# Reading a minibinder interface, side chain by side chain

The target is an N-acetyltransferase domain-containing protein from Eubacteriales: MIINIQNVLRTSQLSTEILAGIARTGDYTAQLDSNYYRERLSDSLLTAVVYCDKTVRGVCVCKLSMIPDSCEIDSICIEEGFRRKGLGKKLLAHSLRNMRSQHIKTAYVWVNDGDAEAVEFFTAFGFKPDGKRHSGGSRFKIDIY

The starting design is a 70-residue minibinder: MNYRALRRALERAIRGRVTRVEPKEERRDGSVLLRVEVDGRVYTVLVSEDEKYALYFDQDNRLKVRKVRI

Predicted structure:
Amino acid sequence: MIINIQNVLRTSQLSTEILAGIARTGDYTAQLDSNYYRERLSDSLLTAVVYCDKTVRGVCVCKLSMIPDSCEIDSICIEEGFRRKGLGKKLLAHSLRNMRSQHIKTAYVWVNDGDAEAVEFFTAFGFKPDGKRHSGGSRFKIDIY
Amino acid sequence: MNYRALRRALERAIRGRVTRVEPKEERRDGSVLLRVEVDGRVYTVLVSEDEKYALYFDQDNRLKVRKVRI
Repeated sequence: MIINIQNVLRTSQLSTEILAGIARTGDYTAQLDSNYYRERLSDSLLTAVVYCDKTVRGVCVCKLSMIPDSCEIDSICIEEGFRRKGLGKKLLAHSLRNMRSQHIKTAYVWVNDGDAEAVEFFTAFGFKPDGKRHSGGSRFKIDIY
Repeated sequence: MNYRALRRALERAIRGRVTRVEPKEERRDGSVLLRVEVDGRVYTVLVSEDEKYALYFDQDNRLKVRKVRI
């Protein structure tokens, strides 16, 4: 199995494979076209997809944040049949390296209280609660140096 | 939200007329994501909870930070 990660530019035309891959990971609606997804990614700073062999099996979206020199991880989604293979870990690691190259110093993510798997996932990377809470969730952060 | 202050700040920064402001999302940190039309071009603008700052991508896809409230 060959794993490749590709950055998706907010302003570029998305390929049919990337559009289909995003839809398969559960982030889809009625239309598969670049204009539709460009609007949905309009506040994205960094987006990446992961291929298994030649097929997109996951996506990571990192968005604008009001905190200086930071971004907010909106989602990391892996296609259901491809979870527990380390793809989410590889996507997050790639996205954190890309943030570093873009001089982003802090990444944030909101995690719902009942989502123990997500808490474990982000904690394993070194994310820690930063004290902010909203609607049954907590914000976690990691410093990027 | 003080849309008049936001409109004036964006019109100065972009050198155009704001023709529409539409909310897209309220984020968990209290910031608000807006769709803003300036002379027919669409901008995505994130405004802080305290309404002091706005972030957007300019025509060259560069991130800009602007004070909104005077």

The binder's strands lie across the target's Leu64, Ser65 and Met66, flanked by a polar patch at Glu39, Ser42 and Asp43. One binder loop reaches the target's Trp110 and His134. All structures here are computed, and every verdict on binding is a prediction drawn from them, not a measurement.

Each mutant is compared with the parent sequence, meaning the best design so far. Substituted residues always belong to the binder.

## The binder's strands and connecting loops

The first mutant has proline in place of both Lys24 and Leu46. Lys24 forms a salt bridge with the target's Glu39 and a hydrogen bond to Ser42, while Leu46 rests on the target's Leu64, Ser65 and Met66. Against the parent sequence, predicted binding is far worse. No reliable bound arrangement emerges. Proline lacks a backbone amide hydrogen, so either substitution could disrupt its strand.

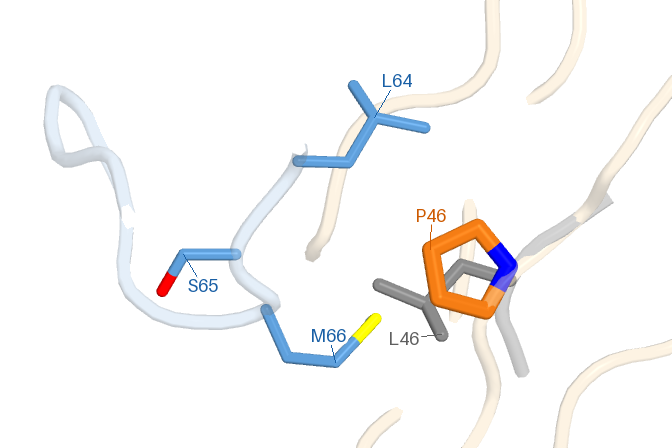
Proline (orange) in place of Leu46 (gray), overlaid on the parent's pose, with the target's Leu64, Ser65 and Met66 in blue. These views use one predicted model apiece and draw its polar contacts as dashes; some don't hold up in repeat predictions, and the text doesn't count them.

Next come arginine in place of Lys24 and phenylalanine in place of Arg27, which pairs with the target's Asp43 and hydrogen-bonds to its Leu64 backbone. This mutant seems, by prediction, to bind far less strongly. Its placement is uncertain. Phenylalanine's ring can replace neither polar interaction, though Arg24 may share the blame.

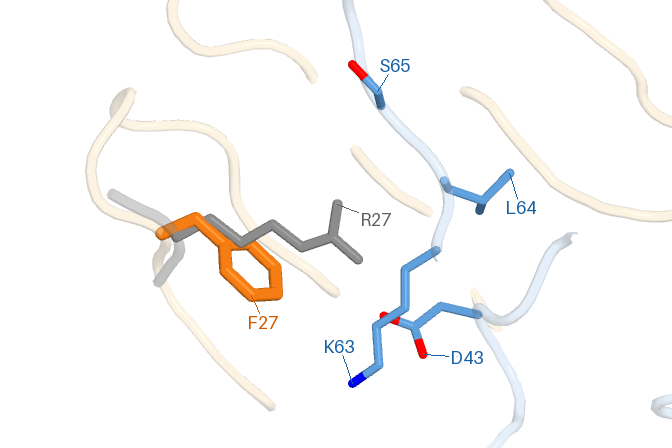
Phenylalanine in place of Arg27, overlaid on the parent's pose, near the target's Asp43, Lys63, Leu64 and Ser65.

Another mutant carries glutamate in place of Asp29 and leucine in place of Arg35. Asp29 only grazes the target's Met66 and Trp110, and Arg35 its Glu39. Predicted binding is much weaker. The model finds no convincing complex, which such faint original contacts do not explain.

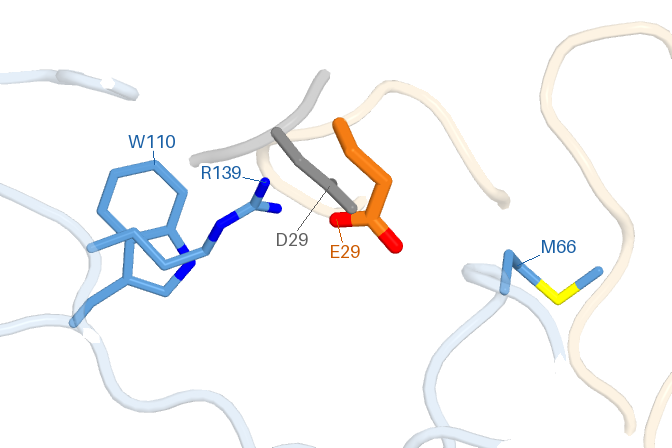
Glutamate in place of Asp29, with the target's Met66, Trp110 and Arg139.

Valine now goes in place of Ser48, a loop residue lying against the target's Met66. The computed effect is strongly detrimental. The binder has no dependable pose, perhaps because this loop needs a small or polar side chain.

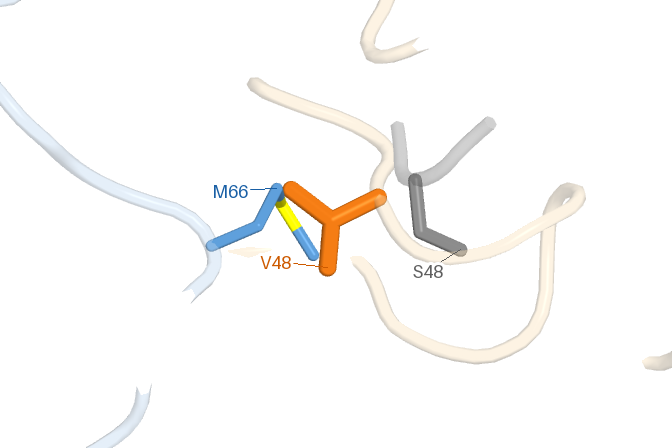
Valine in place of Ser48, overlaid on the parent's pose, beside the target's Met66.

Consider isoleucine in place of Arg28, which lies on the target's Trp110 and His134 and hydrogen-bonds to Asn112. Modelling suggests much poorer binding. Again the binder cannot be placed confidently. A short, branched side chain may be unable to stretch along those rings.

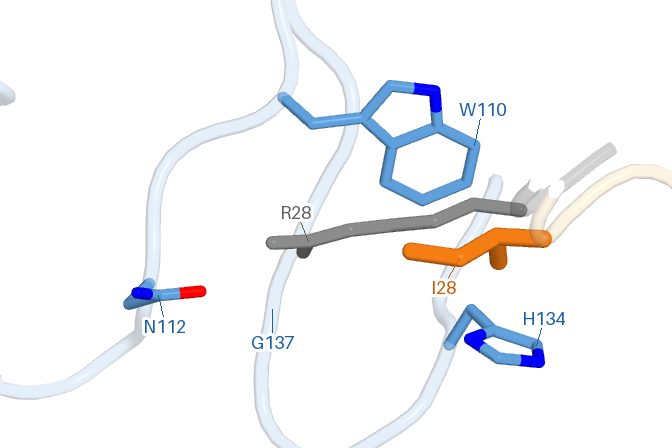
Isoleucine in place of Arg28, overlaid on the parent's pose, with the target's Trp110, Asn112, His134 and Gly137.

The following mutant pairs leucine in place of Arg28 with asparagine in place of Lys24, altering the contacts to both the target's rings and its Glu39. It is predicted to be a far looser binder. With no trustworthy pose, branching at 28 and lost charge at 24 both remain plausible causes.

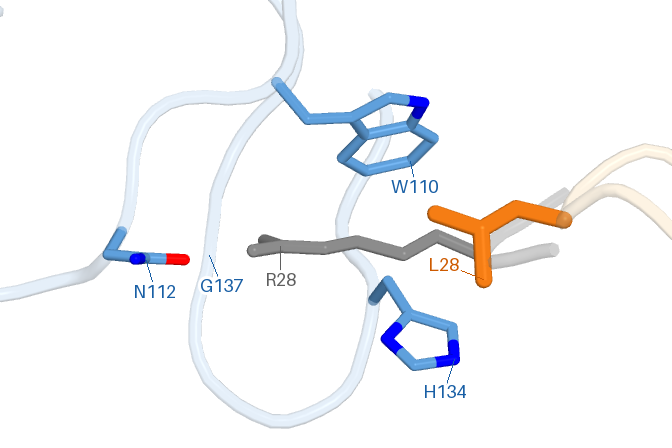
Leucine in place of Arg28, with the target's Trp110, Asn112, His134 and Gly137.

## Position 63 and the surface facing Met66

Take tyrosine in place of Leu63, a loop residue touching the target's Leu64. Its binding is computed to be better than the parent's. Tyrosine meets the target's Gln102, and the whole binder shifts. The binder's Glu25 leaves the like-charged Asp43 and pairs with the target's Lys63, while Arg27 loses its own bridge to Asp43. The gain may owe more to this repositioning than to the ring itself. This mutant becomes the parent sequence.

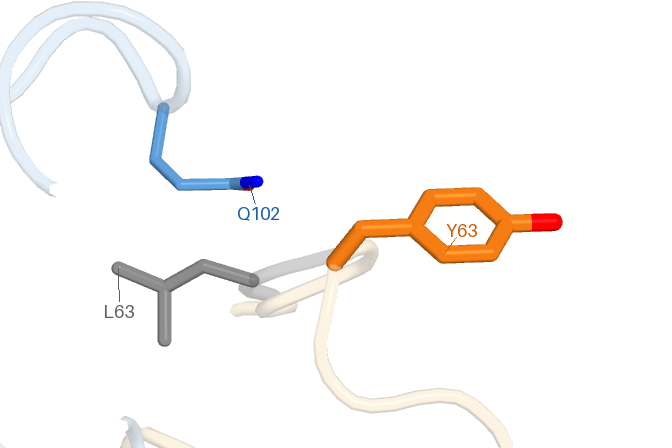
Tyrosine in place of Leu63 near the target's Gln102, with the old binder overlaid on the new pose.

Now alanine goes in place of Glu22, which sits near the target's like-charged Glu39, and phenylalanine in place of Leu46, on the target's Leu64 to Met66. The mutant appears in the model to bind far less strongly. Ala22 makes no lasting contact, and Phe46 keeps Leu64 and Met66 but loses Ser65. Removing a repulsion ought to help, so the bulky ring is the likelier, though unproven, cause.

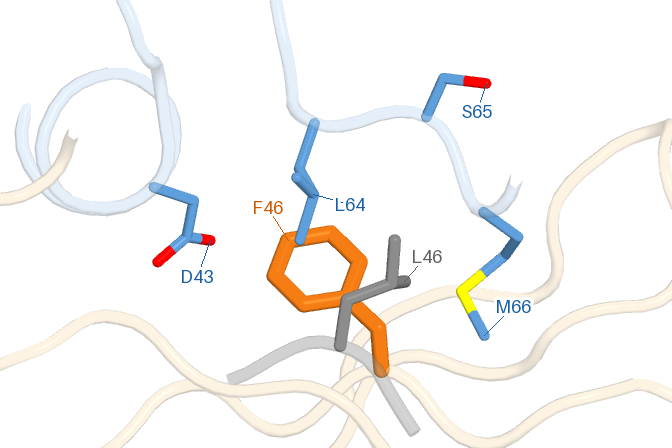
Phenylalanine in place of Leu46, with the target's Asp43, Leu64, Ser65 and Met66.

The next mutant has proline in place of Met1, which has no stable target contact, and glutamate in place of Tyr53, which leans on the target's Met66. Predicted binding is stronger. Pro1 also stays clear of the target, and Glu53 still touches Met66, so the contacts offer little explanation. Both substitutions enter the parent sequence.

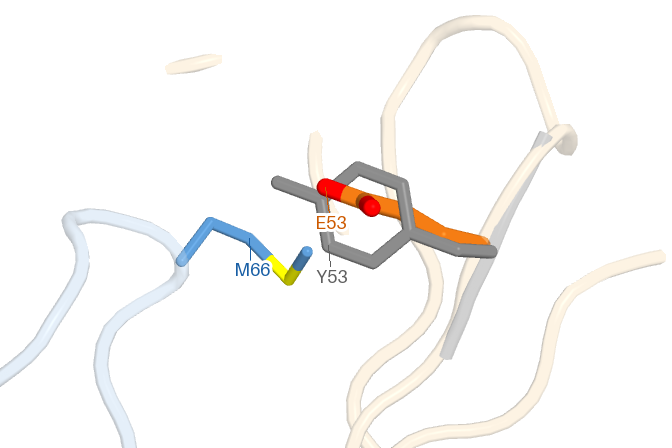
Glutamate in place of Tyr53, beside the target's Met66.

Putting tyrosine back in place of Glu53, against the target's Met66, tests that position alone. The predicted effect is detrimental. Tyrosine touches the same methionine, and the binder's Ser31 and Arg62 even add packing. Glutamate therefore seems to contribute to the preceding gain, for reasons the contacts leave unclear.

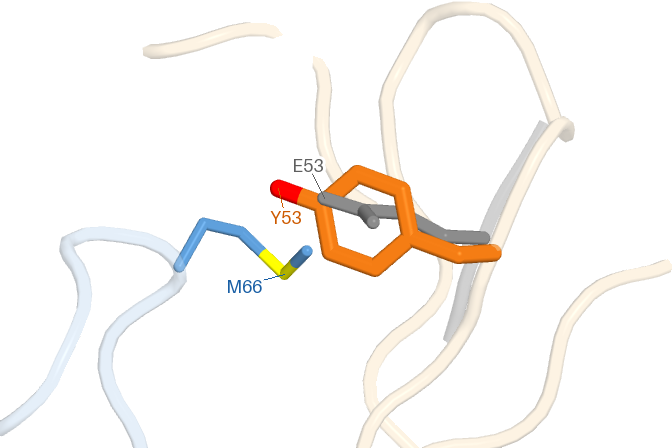
Tyrosine in place of Glu53, beside the target's Met66.

## Around the target's Asp43, Lys63 and Leu64

Here arginine goes in place of Glu25, and valine in place of Thr44. Glu25 bridges to the target's Lys63, though it also lies near Asp74, and Thr44 hydrogen-bonds to the target's Asp43 backbone. The calculation suggests poorer binding. Arg25 merely brushes the target's Arg40, and Val44, lacking a hydroxyl, only rests against Asp43. The binder's Arg35 and Gln59 also lose hydrogen bonds. Added packing elsewhere apparently cannot repay these polar losses.

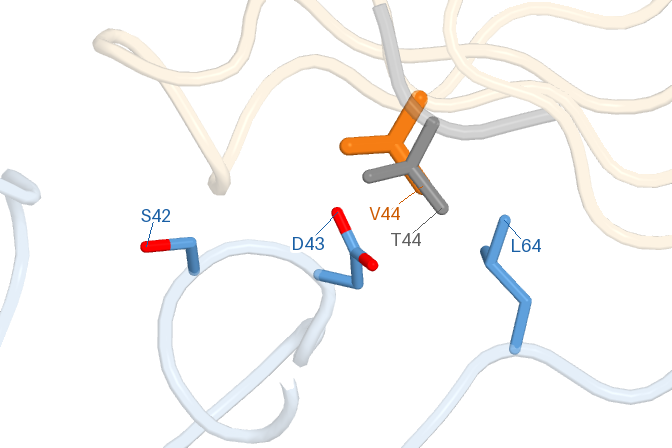
Valine in place of Thr44, with the target's Ser42, Asp43 and Leu64.

Next are lysine in place of Arg27 and serine in place of Tyr63. Arg27 engages the target's Glu72 and Leu64 backbone but presses on the positive Lys63, while Tyr63 now scarcely reaches the target's Gln102. The pair likely makes a tighter binder, as modelled. Lys27 keeps both polar interactions without crowding Lys63, and Ser63 still skims Gln102. Relief of repulsion is plausible, although neither substitution is tested alone. Both join the parent sequence.

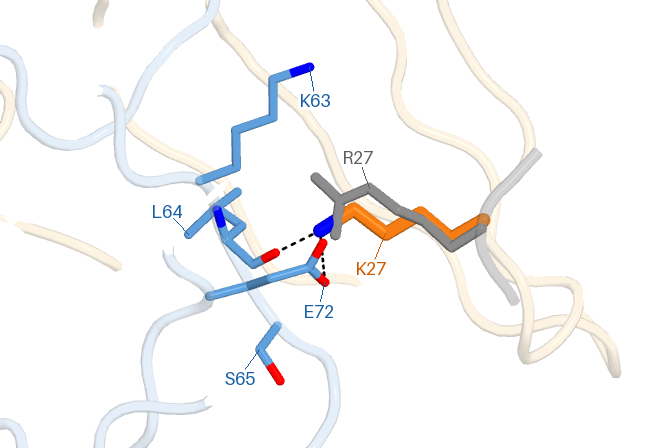
Lysine in place of Arg27, with the target's Lys63, Leu64, Ser65 and Glu72.

Arginine in place of Glu25, the partner of the target's Lys63, returns alongside isoleucine in place of Leu55, which contacts the target's Met66. Predicted binding is judged far worse than the parent's. Ile55 adds a contact with Leu64, but Arg25 now confronts Lys63, and the binder's Arg35 loses its hold on Glu39 and Asp43. Turning attraction into repulsion probably contributes.

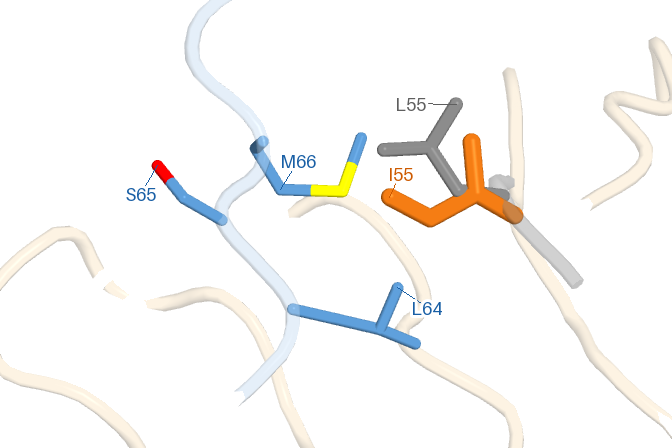
Isoleucine in place of Leu55, with the target's Leu64, Ser65 and Met66.

Another pair puts aspartate in place of Thr44, bonded to the target's Asp43 backbone, and lysine in place of Glu53, beside the target's Met66. The model indicates that it binds far less strongly. Lys53 retains Met66, but Asp44 lies against Ser42 and Asp43 without the hydrogen bond, and the binder's Lys27 loses both polar interactions. Either the neighbouring acids or the charge reversal at 53 could be responsible.

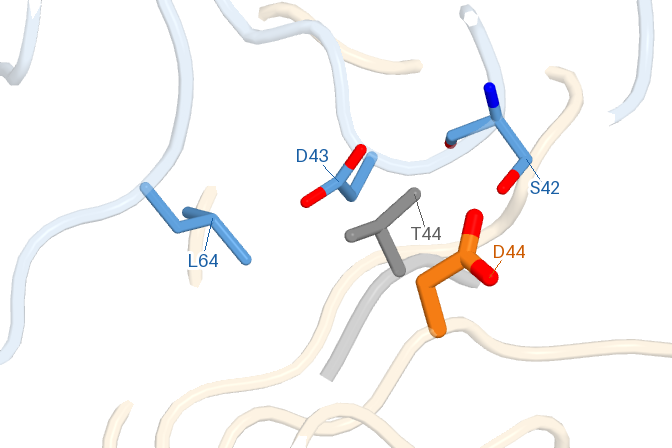
Aspartate in place of Thr44, with the target's Ser42, Asp43 and Leu64.

Tyrosine now goes in place of both Phe57, which sits on the target's Leu45 and Leu64, and Ser63, at the fringe of the target's Gln102. Binding is expected to be weaker. Tyr57 keeps its packing and hydrogen-bonds to the target's backbone from Asp43 to Leu45, but the binder's Thr44 loses its bond there. Tyr63 adds no firm contact. The new hydroxyl at 57 may simply displace an existing partner, though the two effects cannot be separated.

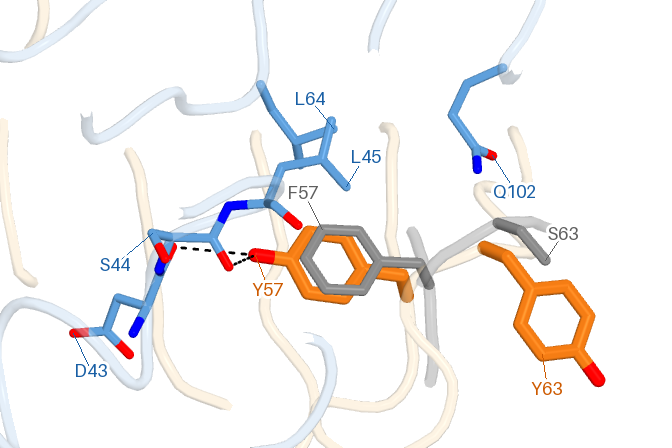
Tyrosines in place of Phe57 and Ser63, with the target's Asp43, Ser44, Leu45, Leu64 and Gln102.

## The contacts at Trp110 and Ser65

Consider methionine in place of Arg28, which lies along the target's Trp110 and His134. The predicted effect is about neutral. Methionine covers both rings, suggesting that a long, unbranched chain matters more than charge, although the isoleucine and leucine mutants had an earlier parent. Arg28 stays.

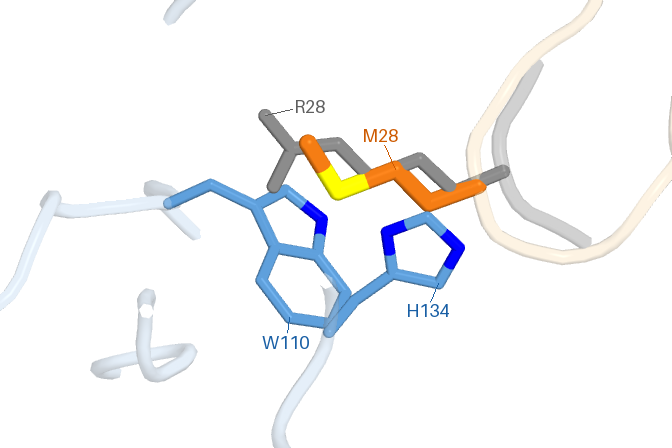
Methionine in place of Arg28, with the target's Trp110 and His134.

This mutant has aspartate in place of Glu25, paired with the target's Lys63, and valine in place of Leu46, spanning the target's Leu64 to Met66. The computation points to much poorer binding. Asp25 keeps the salt bridge, while Val46 loses Ser65, as phenylalanine did. Leucine's shape may fit this spot particularly well, but the shorter acid could also cost something.

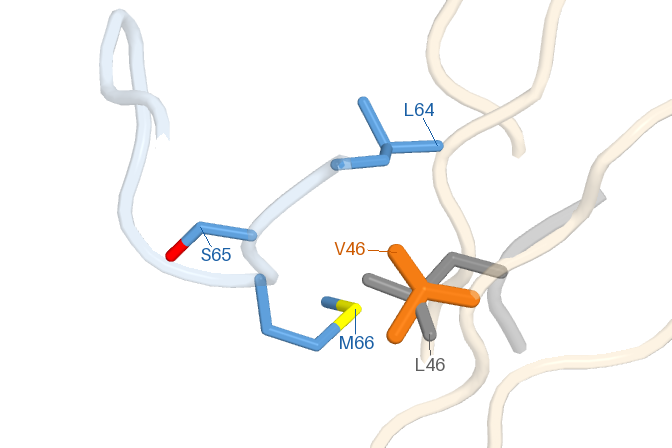
Valine in place of Leu46, with the target's Leu64, Ser65 and Met66.

## What the target wants

The best design carries Pro1, Lys27, Glu53 and Ser63, and is predicted to bind far better than the start, with a confidently modelled interface: PNYRALRRALERAIRGRVTRVEPKEEKRDGSVLLRVEVDGRVYTVLVSEDEKEALYFDQDNRSKVRKVRI

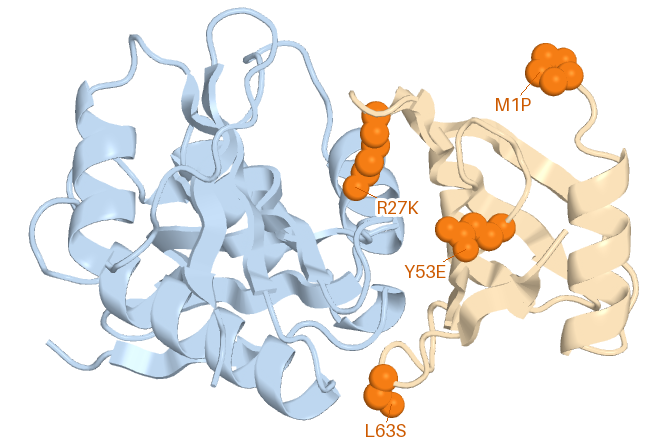
The final complex, with the target pale blue, the binder pale orange and side chains that differ from the start as orange spheres.

The predictions favor a hydrophobic centre of the binder's Leu46, Leu55 and Phe57 over the target's Leu45, Leu64 and Met66. Around it they favor matched charges: Lys24 and Arg35 toward the target's Glu39 and Asp43, Glu25 toward its Lys63, and Lys27 toward its Glu72. The binder's Thr44, Gln59 and Arg62 supply hydrogen bonds to the target's backbone. Position 28 appears to need a long, unbranched side chain, position 53 prefers glutamate to tyrosine, and serine suffices at 63 alongside Lys27.

Single substitutions argue against valine at 48 and isoleucine at 28. Paired ones, less decisively, argue against prolines in the contact strands, arginine at 25, replacing Thr44 and resizing Leu46. Extra contacts often accompany weaker predicted binding here, so the models favor preserving the polar network over simply touching more of the target.